# Nanobody substitutions against 50S ribosomal protein L19

The target was 50S ribosomal protein L19 from Peptococcaceae bacterium CEB3.

Target sequence: MDSKFKPGDLVLWTSQVRGIEKRKTGTFIRIVGINEDAFAGLRIKANRRKGQQYNRVSVRALVEVPRGGKSILTDFYTPRLEVIKHASR

Starting nanobody, numbered sequentially along the chain: QVQLVESGGGLVQAGASLRLSCAASGSSFTFGFNIMGWYRQAPGKQRELVAAIRLSFGGTNYADSVKGRFTISRDRAKNMVYLQMNSLKPEDTAVYYCNFKPEIPPSLPDSWGQGTQVTVSS

Co-folded model of the target and the binder:
């Protein structure tokens, strides 16, 4: 069964931090199932993991997000799959 | 595993330019999320990082000794990484190796190319 997202797709979603909407854009990596370890197999330091390792309720996406500027560093987010969408050009 | 093939090395005089190329093949959907780069090793020295690029977003990192002279770039569609080396100096003489560093599953060891010799005469 094909996902509507493929690895490498540019995706976006909106999150709230203390009532402020933040728009996030990143590269879709994979689906994270319910109770699945979102960060399984990643060779990354813990401070680059921006989300819960496990979730008992929601199917999520693993998304790579650049830290900004010319930095080579990226962070890994785990938004709910239902809230992400393809980013427009 | 990812296979890497370098090209573009040679003998040049100080001040000249060279462009190295690295062609990557193998599992194509791991290239968009990982790091590729160039390392170099001169005789009797340790292999050192020259430049690296994150394939997904194009963020880069350079050794201090090459900043402003070397530029790393990528062509995601062709699975290619390039190193434009300008204002070459004799101390840039080394074997240059392409490297692929996976961070995302399936976890794989780093992959290395065979190396391409760059020799800069004074």
């Amino acid at each position: 069964m094909d996902s509507k997202f493929k690895p490498g797709d540019l995706v976006l979603w909106t999150s709230q931090v203390r009532g402020i909407e933040k728009r996030k854009t990143g590269t879709f990596i994979r689906i994270v199932g319910i109770n699945e370890d979102a960060f399984a197999g990643l060779r990354i330091k813990a401070n680059r993991r921006k989300g819960q390792q496990y979730n008992r309720v929601s199917v999520r996406a693993l998304v790579e997000v650049p830290r900004g500027g010319k930095s080579i560093l990226t962070d890994f987010y785990t938004p709910r799959l239902e809230v992400i969408k393809h980013a427009s050009r | 595993q990812v296979q890497l093939v370098e090209s573009g090395g040679g003998l040049v005089q100080a001040g000249a330019s060279l462009r190295l190329s690295c062609a990557a093949s193998g599992s194509s959907f791991t290239f968009g999320f990982n790091i590729m780069g160039w390392y170099r090793q001169a005789p009797g020295k340790q292999r050192e990082l020259v430049a690296a690029i994150r394939l997904s977003f194009g963020g880069t990192n350079y050794a201090d000794s090459v900043k402003g002279r070397f530029t790393i770039s990528r062509d995601r569609a062709k699975n290619m990484v390039y190193l434009q080396m300008n204002s070459l100096k004799p101390e840039d003489t080394a074997v240059y190796y392409c490297n692929f560093k996976p961070e995302i599953p399936p976890s794989l060891p780093d992959s290395w190319g065979q190396g391409t010799q760059v020799t800069v005469s004074s």

All structures and binding outcomes here were computed, not measured.

## CDR2 and its partner loops

Step 1 changed the binder's G to N at position 59 and I to T at position 104. G59 had grazed target K70, S71 and I72, while I104 had rested on target I29 and F76. The mutant's predicted binding was diminished, and it could not be placed reliably. Threonine may have covered that hydrophobic patch poorly, or asparagine may have strained CDR2.

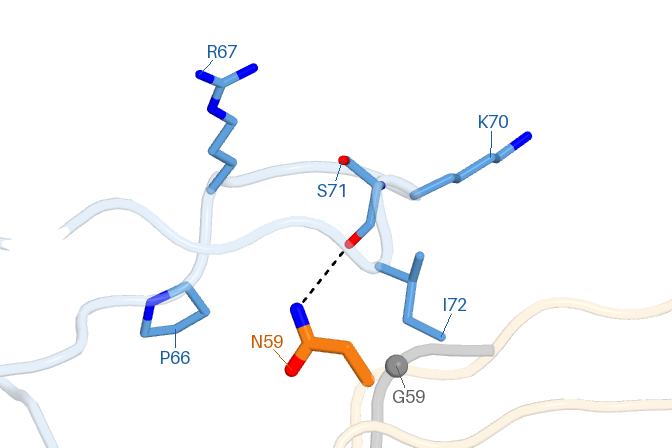
G to N at position 59 near target K70, S71 and I72, with the old side chain gray, the new one orange and target residues blue. Each close-up shows one of several predicted models, with close polar atoms joined by dashes; the description keeps to bonds found in a majority of the models.

Step 2 substituted I to L at position 35, which had touched target I72, and E to T at position 103. E103 had formed a salt bridge with target R48, lain against I44 and paired backbones with R43. Predicted binding strength was far below that of the starting design, still the current lead. No dependable pose emerged, but threonine could not have kept the salt bridge.

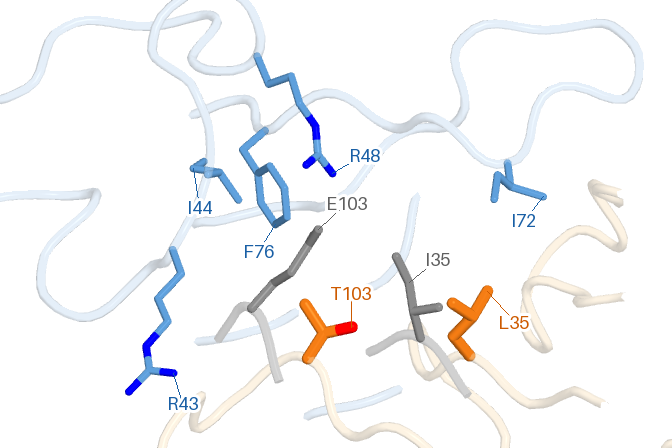
E to T at position 103 and I to L at position 35, with target R43, R48 and I72.

Step 3 made R to L at position 54 and S to A at position 56. Both had engaged target E64, R54 by a salt bridge and S56 by a hydrogen bond. R54 had also contacted target T74 and hydrogen-bonded to the I72 backbone, despite sitting near the like-charged R48. The computed verdict was strongly unfavorable, with placement uncertain. The acidic E64 had probably lost its polar partners.

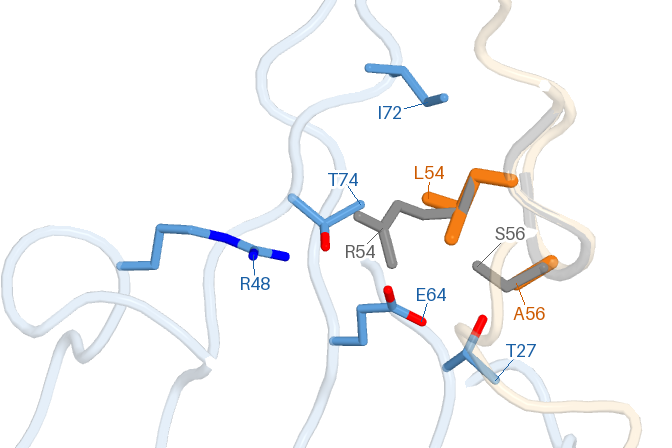
R to L at position 54 and S to A at position 56, overlaid on the earlier pose near target E64 and I72.

Step 4 introduced F to Y at position 57 and P to R at position 105. F57 had covered target G26, T27, E64, V65, P66 and T74, and P105 had met target G41 and L42. The predicted outcome was a loss of binding, without a trustworthy pose. The added hydroxyl may have fitted badly, or arginine may have been repelled by target R43.

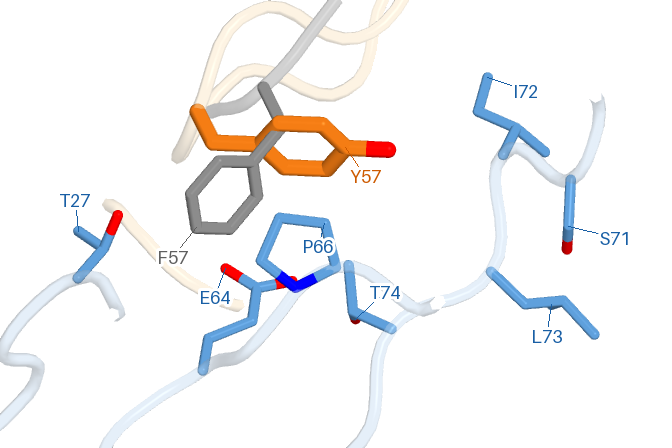
F to Y at position 57, with target T27, E64, P66 and T74.

## The aromatic contacts and their neighbors

Step 5 combined F to E at position 33 with E to F at position 103. F33 had lain across target P7, G8, T27, F28 and I29, and E103 had bridged to target R48. The pair was predicted to be very unfavorable for binding and left the pose unresolved. Putting charge on a largely nonpolar surface while removing it beside an arginine plausibly mismatched both sites.

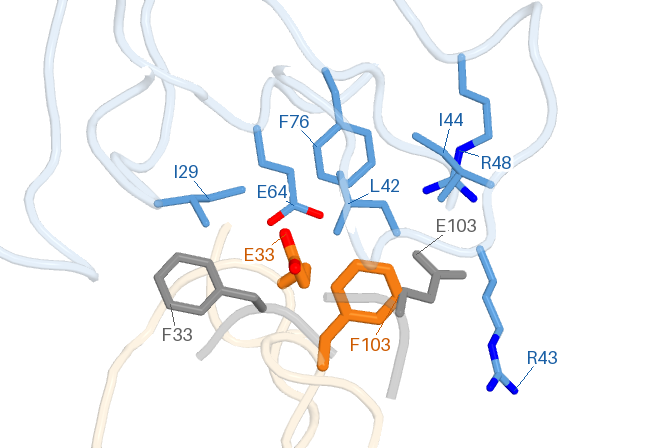
F to E at position 33 and E to F at position 103, with target I29 and R48.

Step 6 changed F to Y at position 33, on that same target patch, and G to E at position 59, at the edge of target K70 to I72. The mutant's modeled binding was greatly diminished, with no reliable placement. The ring may have had no room for a hydroxyl, or CDR2 may have needed glycine's flexibility more than an acid near the lysine.

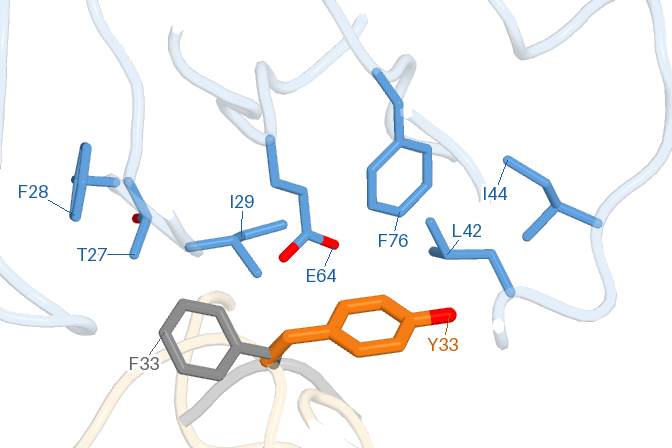
F to Y at position 33, with target T27, F28 and I29.

Step 7 made F to W at position 57, which had faced target T27 and P66, and E to F at position 103, the partner of target R48. Predicted binding strength fell far below the current lead's, and the pose was uncertain. The salt bridge was again forfeited, so the cost of the bulkier tryptophan could not be judged.

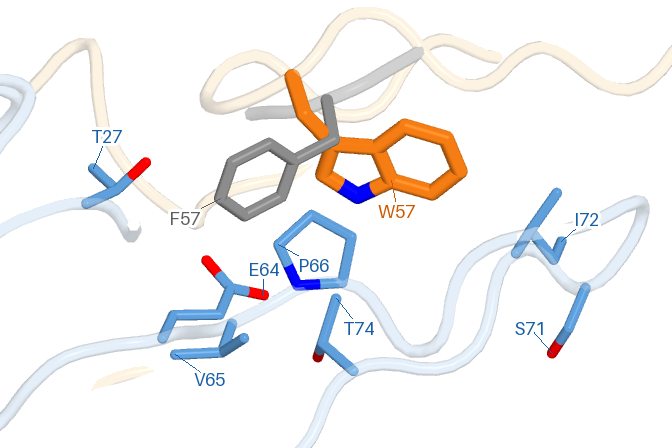
F to W at position 57, with target T27, P66 and T74.

Step 8 substituted S to N at position 56, the hydrogen-bond donor to target E64, and G to P at position 59, lightly touching target K70 to I72. The computed verdict was heavily unfavorable, and no firm pose was found. Asparagine may have been too long, or proline too rigid for the loop.

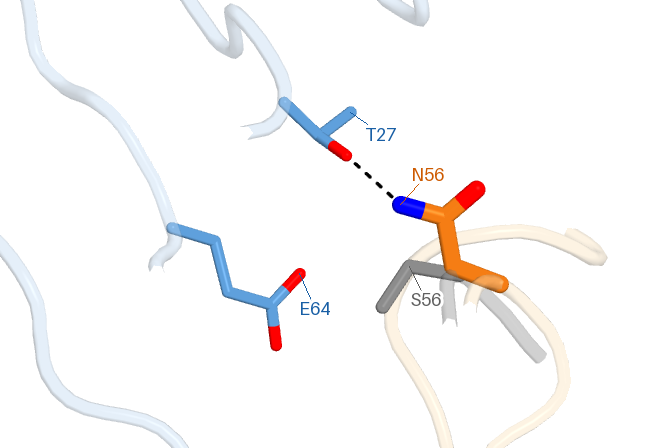
S to N at position 56, with target T27 and E64.

## CDR3 and the target loop around R43

Step 9 introduced S to Y at position 107 and L to E at position 108. S107 had brushed target G41 and R43, and L108's backbone had hydrogen-bonded to R43. The predicted outcome was a loss of binding. Without a dependable pose the cause stayed unclear, though an acid near R43 was evidently not enough in this pairing.

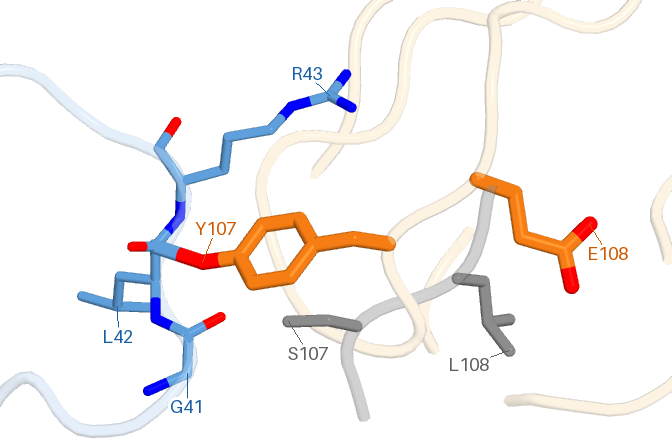
S to Y at position 107 and L to E at position 108, with target G41, L42 and R43.

Step 10 changed R to S at position 54, which had bridged to target E64, and I to E at position 104, which had covered target I29 and F76. The pair was predicted to be strongly unfavorable for binding, with its placement in doubt. Serine probably lacked the reach, and glutamate would have resisted burial against nonpolar side chains.

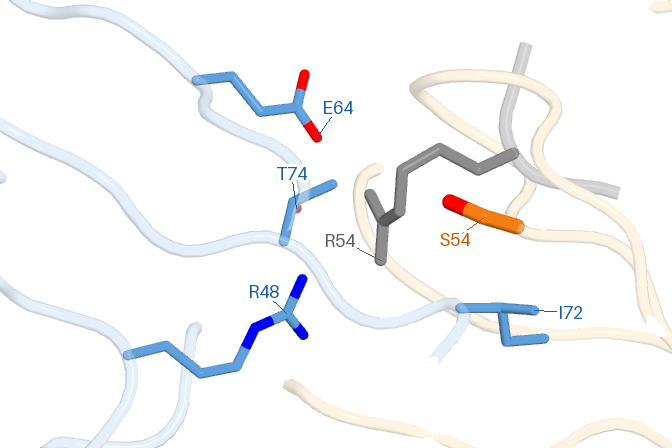
R to S at position 54, with target E64, I72 and T74.

Step 11 paired F to Y at position 57, over target T27 and P66, with P to I at position 105, beside target G41 and L42. The mutant's expected binding was diminished, and its pose unsettled. The resemblance to step 4 cast suspicion on the shared tyrosine, although both variants also replaced P105.

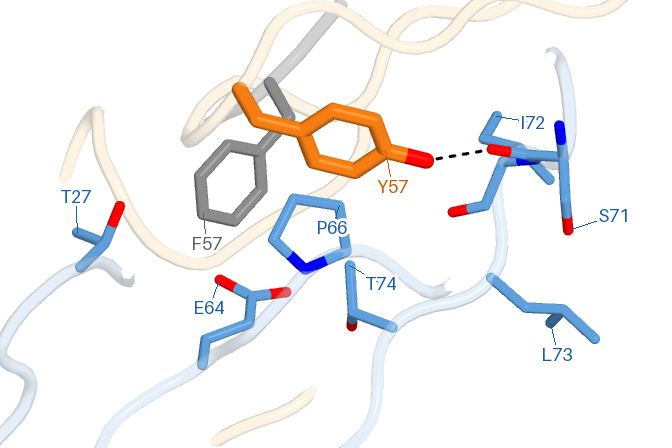
F to Y at position 57, with target T27, P66 and T74.

Step 12 made R to S at position 54, the partner of target E64, and I to F at position 104, against target I29 and F76. Predicted binding strength was much lower than for the current lead, with no credible pose. Keeping position 104 hydrophobic did not rescue the design, which pointed toward the missing arginine without clearing the larger ring.

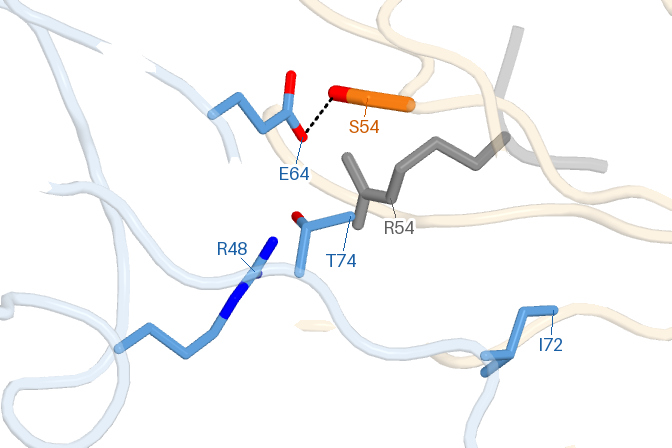
R to S at position 54, with target R48, E64 and T74.

Step 13 substituted P to V at position 102 and P to Y at position 105. P102's backbone had hydrogen-bonded to target R43, and P105 had rested on target G41 and L42. The computed verdict was favorable, and this variant became the current lead.

Y105 lay against target L42, while V102 made no consistent contact. Binder I104 now paired backbones with target R43, and binder P106 leaned on that arginine. Elsewhere, binder I35 lost target I72, and binder S56 and F57 lost target E64. Removing the prolines may have let CDR3 settle better along the target loop, but the contacts alone did not explain the gain.

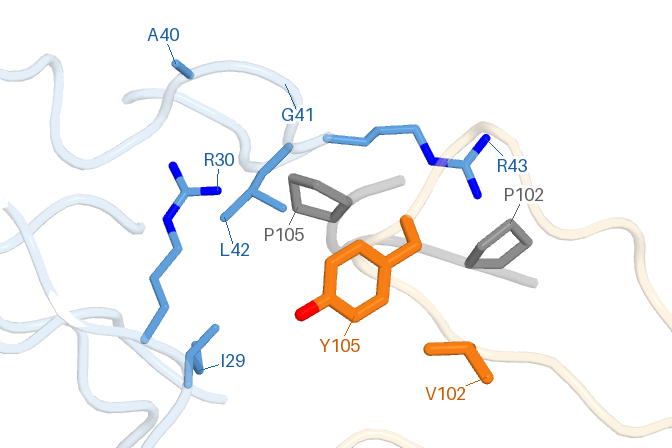
P to Y at position 105 and P to V at position 102, with target G41, L42 and R43.

## The CDR3 tip and the E64 site

Step 14 changed A to L at position 52, which had grazed target I72, and P to E at position 106, which had met target L42 and R43. The predicted outcome was a large loss of binding against the new lead, without a reliable pose. Leucine may have crowded I72, or glutamate may have reshaped CDR3.

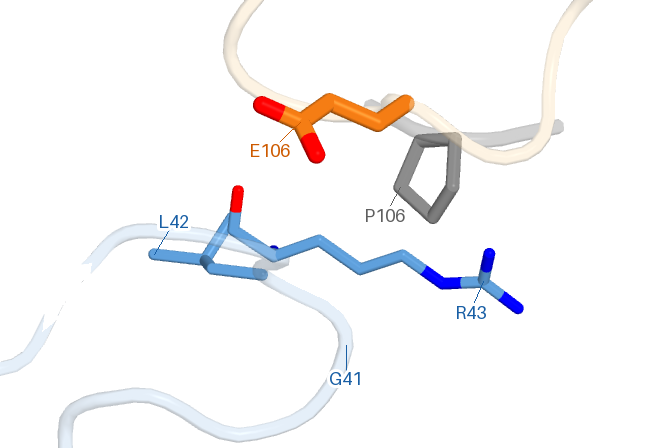
P to E at position 106, with target G41, L42 and R43.

Step 15 introduced R to K at position 54, still bridged to target E64, and I to S at position 104, which had contacted target I29, I44, F76 and the R43 backbone. The pair was predicted to be very unfavorable for binding and could not be placed with confidence. Lysine kept the charge but lacked arginine's spread of hydrogen-bond donors, and serine gave up hydrophobic bulk. Either could have been responsible.

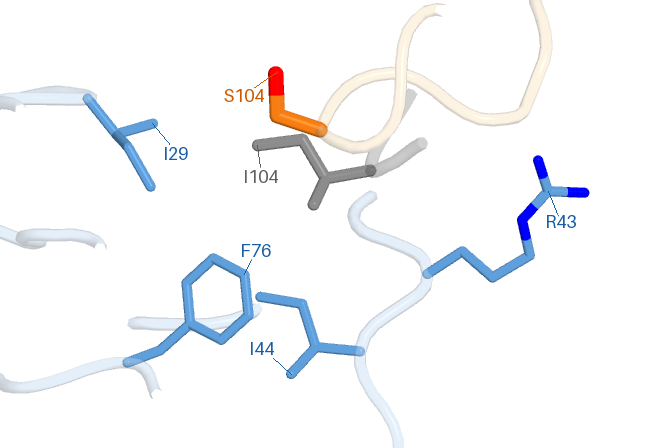
I to S at position 104, overlaid on the earlier pose near target I29, I44 and F76.

Step 16 combined G to A at position 32, which had skimmed target T27 and E64, with P to E at position 106, against target L42 and R43. The mutant's predicted binding was enhanced, and it became the current lead.

A32 only brushed target G8. E106 rested on target G41 and hydrogen-bonded through its backbone to G41 and R43, so the benefit may have come from freeing the backbone NH that proline lacks. Binder S56 and F57 regained target E64, E103 took over the backbone pairing with R43 from I104, and Y105 left target L42. The contrast with step 14 suggested that L52 had been harmful there, or that E106 needed A32.

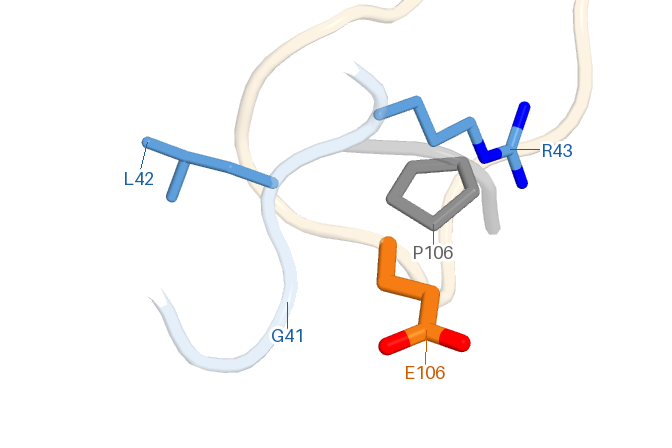
P to E at position 106, with target G41, L42 and R43.

Step 17 made R to H at position 54, which had engaged target E64, I72 and T74, and F to D at position 57, which had covered target G26, T27, E64 and P66. Predicted binding strength was far lower than for the current lead, and the pose was uncertain. Histidine probably could not sustain the salt bridge, while aspartate would have removed the ring and brought like charge toward E64.

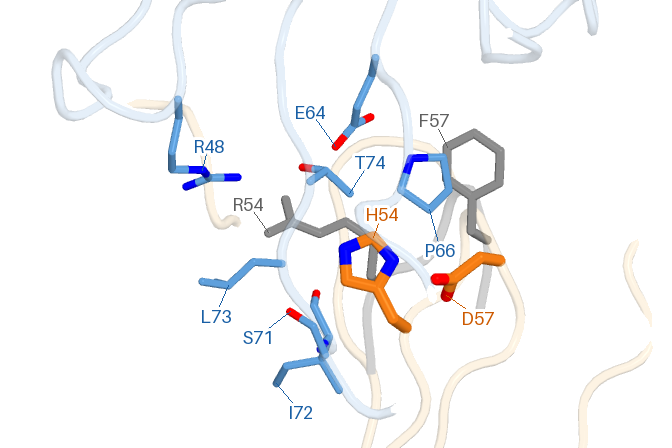
F to D at position 57 and R to H at position 54, with target E64, P66 and T74.

## The interface as a whole

The best design came from step 16 and carried A32, V102, Y105 and E106. Its predicted binding was far better than the starting design's, with moderate confidence in the interface.

Final sequence: QVQLVESGGGLVQAGASLRLSCAASGSSFTFAFNIMGWYRQAPGKQRELVAAIRLSFGGTNYADSVKGRFTISRDRAKNMVYLQMNSLKPEDTAVYYCNFKVEIYESLPDSWGQGTQVTVSS

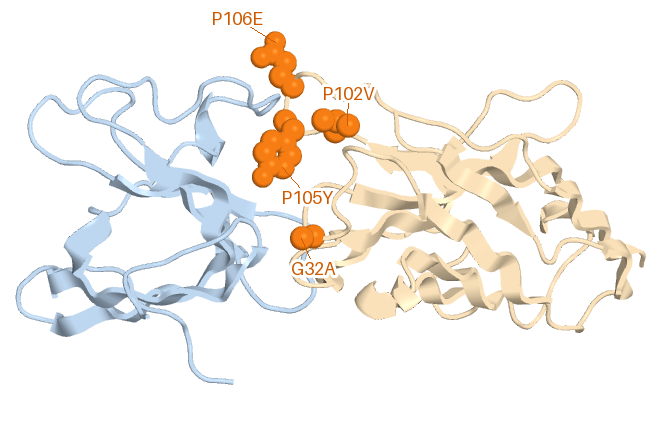
The final complex, with the target pale blue, the binder pale orange and the changed side chains as orange spheres.

The predictions favored keeping the binder's hydrophobic contacts: F33 on target P7, T27 and I29, F57 on target T27 and P66, and I104 on target I29 and F76. They also favored arginine at position 54 and a small hydrogen-bond donor at position 56 for target E64, plus an acid at position 103 for target R48. Binder T60 and N61 held the target's K70 backbone and I72, respectively.

The room for improvement lay mainly in CDR3, where the favored design had shed the prolines at positions 102, 105 and 106. Target R43 was central there, hydrogen-bonding with the backbones of binder E103, E106 and L108, touching V102 and forming a salt bridge with D110.

Because every substitution came in a pair, advice on single positions remained an inference. The predictions argued against charged or polar replacements at the hydrophobic sites, larger rings at positions 33 and 57, added bulk at position 52, and any replacement of R54, G59 or E103.